# A minibinder against a Mesorhizobium DUF3310 protein

The starting design was a 91-residue minibinder that laid its first helix across a largely helical face of a DUF3310 domain-containing protein from an unclassified Mesorhizobium.

Target: MTSKQESKWTAFAAKVAAHIRDYVIPQYGDEGEEPAQEYDARDCVEQSKRYLARFGKSQRPGEEHRDLLKAAHWIQKAFDRLPEKRNG

Starting design: SAARRRKRKQANMLAYLARDLARDMGIPVDVSIDEDYNVSAVFEISPDLRVTIRLRVDDEGRVFLVSATPTAEAARILHDLPFGFEIHPDQ

The two are predicted to dock like this:
Amino acid sequence: MTSKQESKWTAFAAKVAAHIRDYVIPQYGDEGEEPAQEYDARDCVEQSKRYLARFGKSQRPGEEHRDLLKAAHWIQKAFDRLPEKRNG
Amino acid sequence: SAARRRKRKQANMLAYLARDLARDMGIPVDVSIDEDYNVSAVFEISPDLRVTIRLRVDDEGRVFLVSATPTAEAARILHDLPFGFEIHPDQ
């Protein structure tokens, strides 16, 4: 039996994946194509911070959820771009 | 060069933020980056109203506001852009 915390994470991860499929890829392209391809882990962390700093400040419907999804995607990019030696 | 790479990365980030905001607003935007990494974003608020924001990036990666027209509408868009750094007056 999967824990409640794992189940909530899996549901959230599916929303991030849908955001990538439906929003990010059509707008910016996939890995190897997107303008952000040259960004290192630090650059990606800074992008995540920009969306988190905006959180809760807009009147536009759904923007809070989108900001969290955007921030999560930038965090995932940052994680993947960290040097391997420091993780091993 | 390091300066050219900084300018390219910054200009690409500015373009990213402009397109991203336009998508959240549900409006078209035309974003361009020129050979000197100046960024122009034209937001089509309505068929009769276009808001133009032009930004310049210097060798240190600092961002300057070149023009923002019409003034009141552009100020609202600039307020919603999540730059996270100061936009300098272009003087």

Both the structures and the binding outcomes here were computer predictions, not measurements.

Early in that helix, binder R8 and K9 paired with target E38 and D43. Midway, binder Y16 lay against target Y28 and W74, and binder D20 hydrogen-bonded to target Y23 and Y51. Binder D24 then met target R54, R66 and K70. From the second helix and the following loop, binder D80, P82 and F83 reached target R60, R54 and R50. Each variant was compared with its parent, the best design up to that point.

## 1. R5K

With R5K, the binder likely ranked alongside the parent. Arginine and lysine both only grazed target E38 from the start of the first helix, so there was little to disturb.

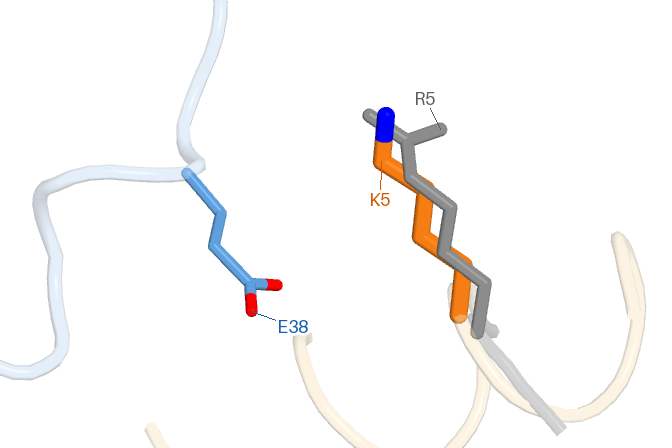
R5K beside target E38, with the old side chain gray, the new one orange and target residues blue. The close-ups each come from a single predicted structure, whose polar contacts are dashed; some don't hold up in repeat predictions, and the text doesn't count them.

## 2. R8K

R8K was predicted to preserve affinity. Lysine gave up arginine's packing against target E38 but kept the salt bridge, so either basic side chain seemed adequate.

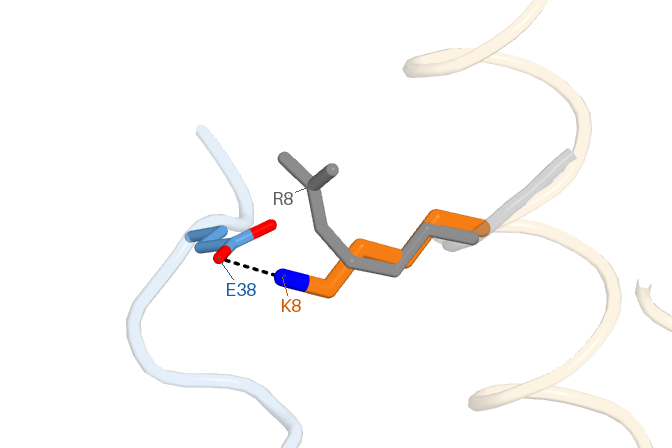
R8K with target E38.

## 3. D20Y

The D20Y variant was expected to bind far less tightly than the parent. Aspartate had nestled among target Y23, Y51 and K70, hydrogen-bonding to the tyrosines and pairing with the lysine. With tyrosine, no reliable pose emerged. A bulky, neutral ring probably suited neither the space nor its polar partners.

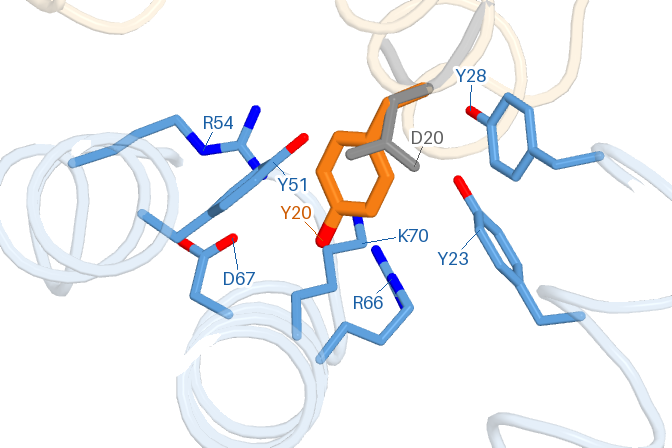
D20Y, laid onto the earlier design's pose, with target Y23, Y51, K70 and neighbors.

## 4. R23V

R23V made an equivalent binder, by prediction. Valine, late in the first helix, still rested on target Y23 but could not keep arginine's hydrogen bond to target Q27. That bond was apparently dispensable.

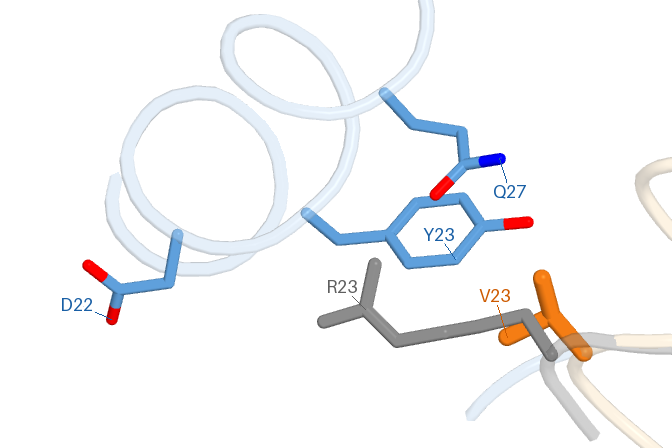
R23V with target D22, Y23 and Q27.

## 5. R8I and R23W

The R8I/R23W variant's affinity was estimated to be close to the parent's. Isoleucine lost the salt bridge to target E38, while tryptophan lay against target Y23 and Q27. Elsewhere, binder M25 and D80 settled against target R60. Both edits may have been harmless, or a gain may have offset a loss.

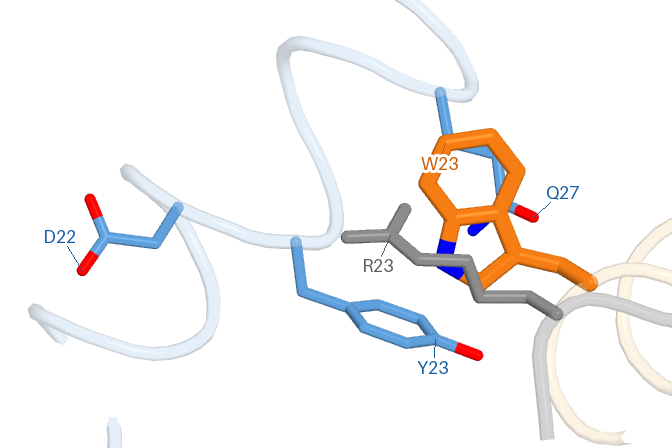
R23W with target D22, Y23 and Q27.

## 6. D24S

With D24S, the binder likely fell below the parent, and its pose became uncertain. Aspartate had formed salt bridges with target R54, R66 and K70, despite the nearby acids E63 and D67. A neutral serine presumably could not hold that basic cluster.

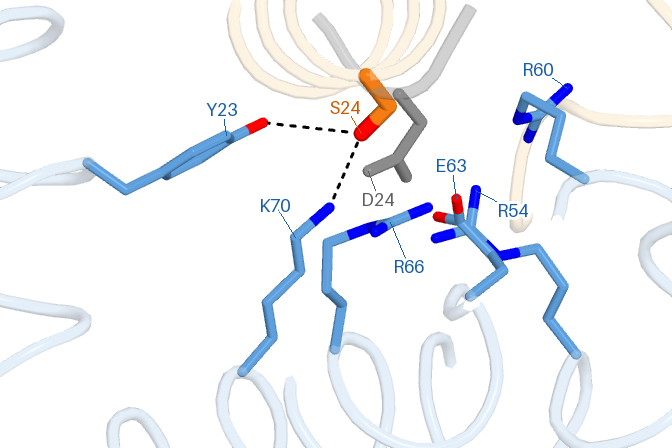
D24S with target R54, R66, K70 and neighbors.

## 7. R19L

R19L was predicted to leave affinity about unchanged. Midway along the first helix, leucine kept both the backbone hydrogen bond to target Q27 and the packing on target Y28. Neither evidently needed arginine's charge.

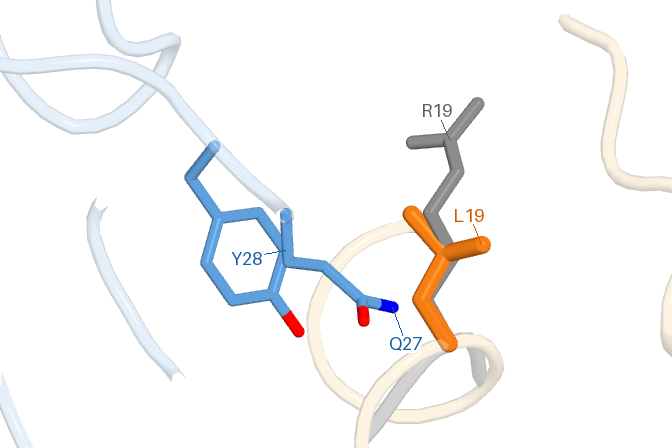
R19L with target Q27 and Y28.

## 8. R19S

The R19S variant was expected to bind more tightly, and it became the parent. Serine made the same contacts with target Q27 and Y28 as arginine and leucine had, so the contacts did not explain the gain. A small side chain may simply have fitted more easily.

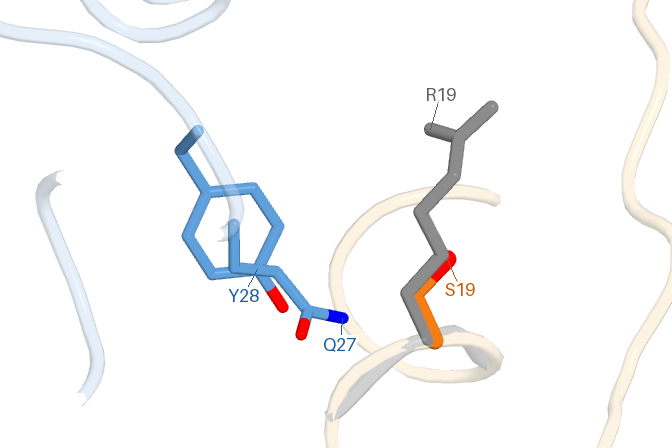
R19S with target Q27 and Y28.

## 9. L17Q

Relative to the parent, now carrying S19, L17Q made a poorer predicted binder. Leucine had sat lightly against target Q47, R50 and Y51, and glutamine added hydrogen bonds to Q47 and Y51. These may not have repaid the cost of stripping water from a polar amide.

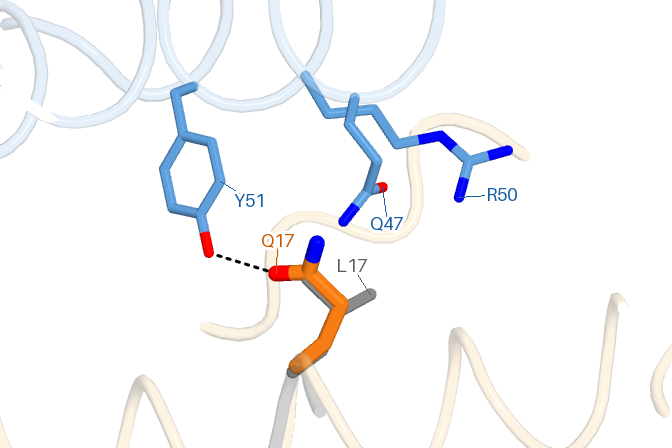
L17Q with target Q47, R50 and Y51.

## 10. N12D

The N12D variant's affinity was estimated to be lower than the parent's. Asparagine had rested on target P35, whereas aspartate only brushed P35 and Y39, and binder R8 lost its salt bridge to target E38. A negative charge was plausibly unwelcome beside this acidic stretch.

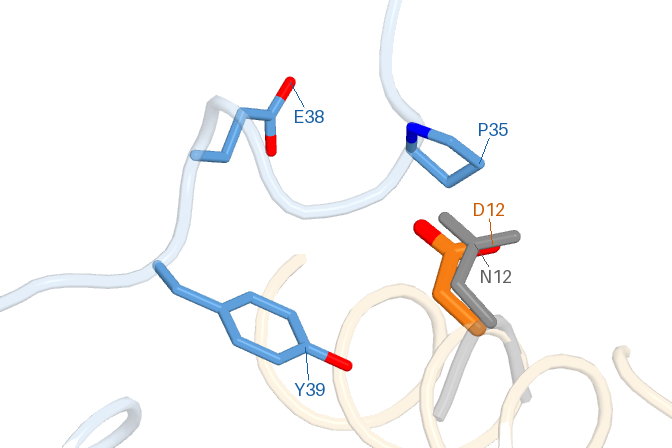
N12D with target P35, E38 and Y39.

## 11. R23H and F83H

With R23H and F83H together, the binder likely ranked far above the parent, and both edits were carried forward. Binder H23 kept the packing on target Y23 without the bond to Q27. In the loop, H83 lost phenylalanine's backbone hydrogen bond to target R50 and only skimmed K49, R50 and A53.

The new contacts appeared elsewhere: binder Y16 hydrogen-bonded to target E34 and the backbone of A36, and packed against P35. Meanwhile, binder D20 lost its salt bridge to target K70 and a backbone hydrogen bond to Y28. Better seating of Y16 may have explained the gain, but neither edit could be credited alone.

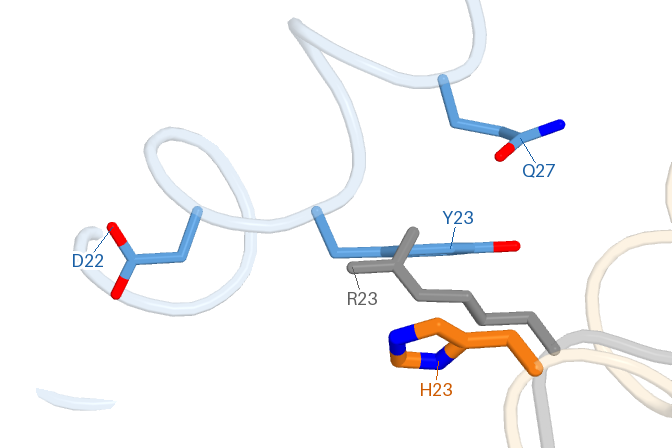
R23H with target D22, Y23 and Q27.

## 12. L81S

L81S was predicted to reduce affinity sharply against the new parent. Leucine had made only glancing contact with target R54, and serine made none that lasted. Binder D80 also stopped packing on target R60. So little direct contact hardly explained the loss; leucine may have supported the binder's own loop.

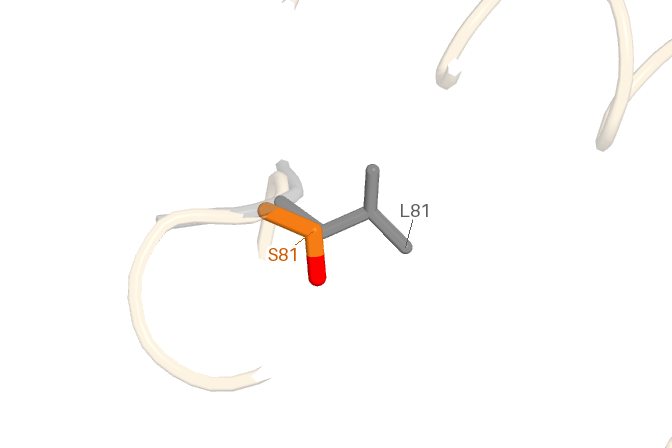
L81S, with no target residue close enough to be drawn.

## 13. P82D

The P82D variant was expected to bind about as well as the parent. Proline had lain against target R50, Y51 and R54, while aspartate found no stable partner. The loop perhaps compensated, since binder H83 reached target K57 and binder G84 made a backbone hydrogen bond to target R50.

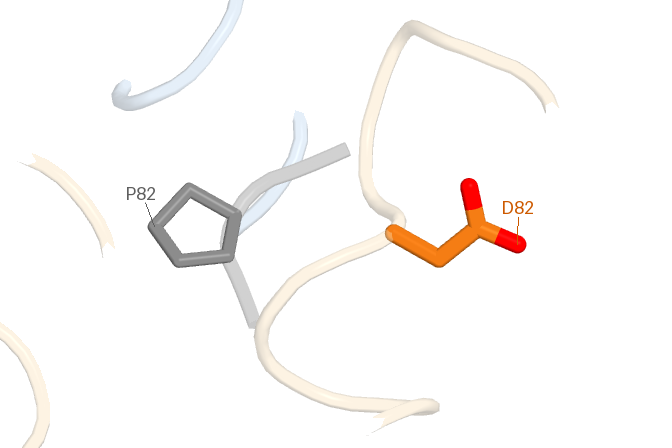
P82D, with the old binder laid onto the new pose and no target residue close enough to be drawn.

## 14. L17Y

Relative to the parent, L17Y made a much poorer predicted binder. Tyrosine kept leucine's contact with target Y51 and extended to R54, but binder P82 came away from both, and binder D80 stopped packing on target R60. The larger ring probably crowded out the loop.

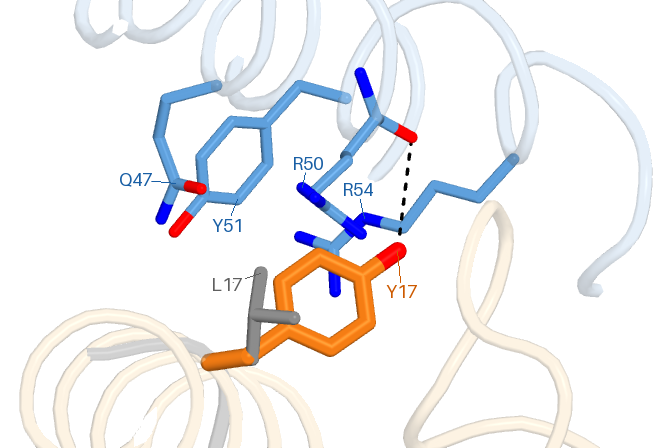
L17Y with target Q47, R50, Y51 and R54.

## 15. R8P and F85W

The R8P/F85W variant's affinity was estimated to be far below the parent's. In the loop, tryptophan lay on target R50 as phenylalanine had. Proline lost the salt bridge to target E38, and neighboring binder R5, K9 and N12 lost contacts with target E38 or P35. Since a variant with isoleucine here had been tolerated, helix distortion by proline was a likely cause, though the edits were not separated.

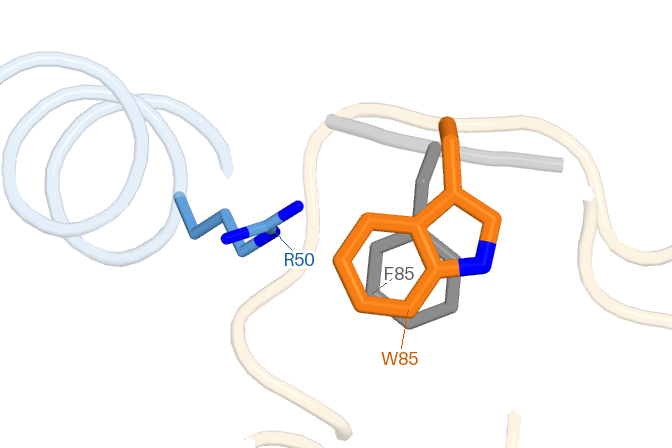
F85W with target R50.

## 16. L17F and D80G

With L17F and D80G, the binder likely ranked far below the parent. Phenylalanine spread across target Q47, R50 and Y51, but binder P82 left target R54, as it had with tyrosine. Glycine removed the second helix's salt bridge to target R60. Crowding, the missing charge or both could have been responsible.

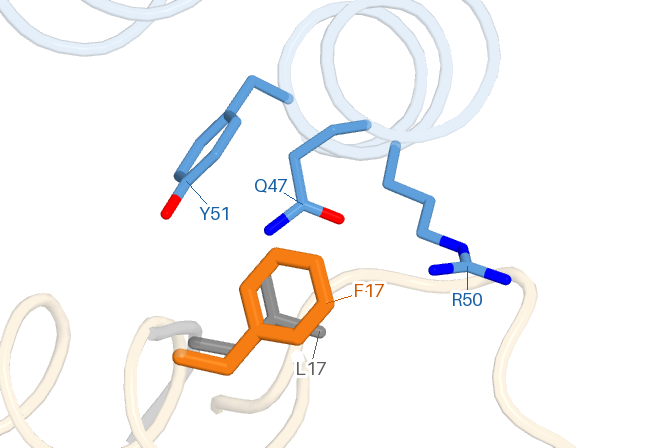
L17F with target Q47, R50 and Y51.

## 17. Y16W and D24W

Y16W with D24W was predicted to weaken binding greatly, and no dependable pose was found. Tryptophan lacked the hydroxyl of binder Y16, which had been fitted among target Y28, E34, P35, A36 and W74. At binder position 24, it removed the charge facing target R54, R66 and K70. Losing that charge had already hurt in D24S, so the effect of Y16W itself remained unknown.

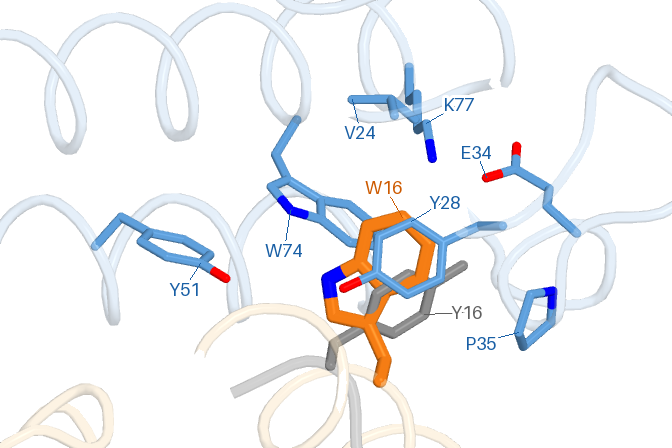
Y16W with target Y28, E34, P35, W74 and neighbors.

## 18. H23F

The H23F variant was expected to bind less tightly than the parent. Phenylalanine still rested on target Y23, but binder Y16 lost its contacts with target E34, P35 and A36, while binder D20 regained those with target Y28 and K70. This reversed the shift seen with R23H/F83H, suggesting that H23 helped sustain that arrangement.

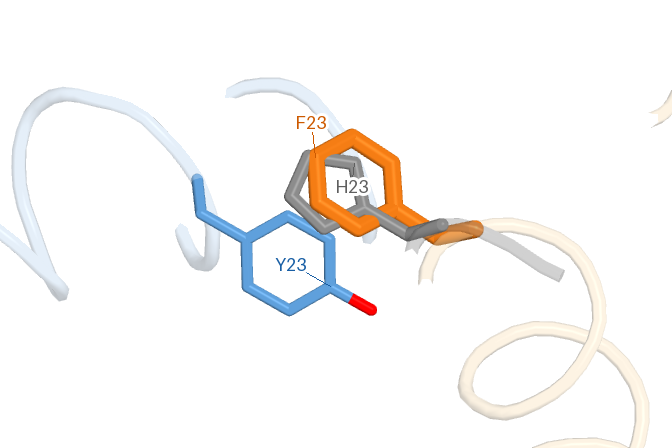
H23F with target Y23.

## 19. N12G

Relative to the parent, N12G made a better predicted binder and was kept. Glycine gave up the packing on target P35 and only brushed Y39. Binder M13 moved from target R50 onto Y39 and D43, and binder Q10 hydrogen-bonded to target R50, although binder R5 and K9 lost hydrogen bonds to target E38 and Y39. Removing the side chain perhaps let the helix settle closer, without the charge that aspartate had brought.

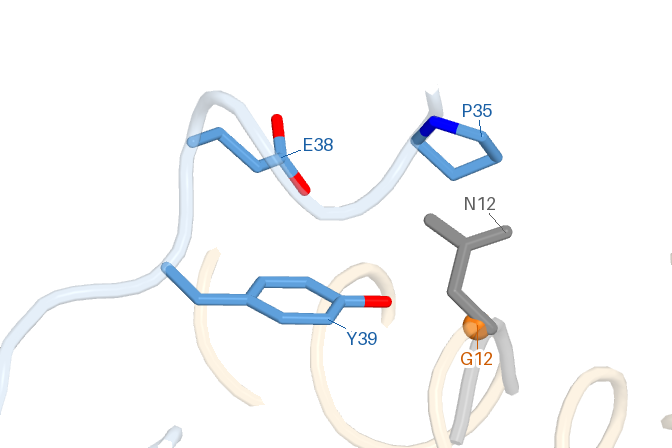
N12G with target P35, E38 and Y39.

## The final design

The best design overall carried N12G, R19S, R23H and F83H. It was predicted to bind far better than the start, with a confidently modelled interface.

Final design: SAARRRKRKQAGMLAYLASDLAHDMGIPVDVSIDEDYNVSAVFEISPDLRVTIRLRVDDEGRVFLVSATPTAEAARILHDLPHGFEIHPDQ

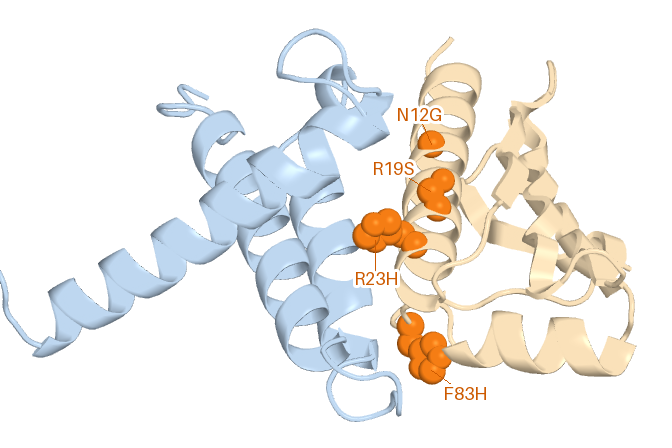
The final complex, with the target pale blue, the binder pale orange and side chains that differ from the start as orange spheres.

## What this target wanted from a binder

The predictions favored a helix anchored by aspartates: binder D20 among target Y23, Y51 and K70, and binder D24 against target R54, R66 and K70. Binder Y16 supplied a ring against target Y28 and W74 and hydrogen bonds to E34 and A36, though it was never edited alone.

Around these anchors, the predictions favored small residues at binder positions 12 and 19, glycine and serine, and histidine over phenylalanine at 23. Leucine suited position 17, facing target Y51, and position 81, where it probably supported the loop. Binder K9 and D80 kept their salt bridges to target D43 and R60, but their individual worth was not established. Positions 5, 8 and 82 tolerated some change.

The changes to avoid were loss of the aspartate at 20 or 24, an acid at 12, glutamine or an aromatic ring at 17, serine at 81 and, probably, proline within the first helix. Extra contacts at an edited residue did not by themselves raise predicted affinity; how its neighbors sat often seemed to matter more.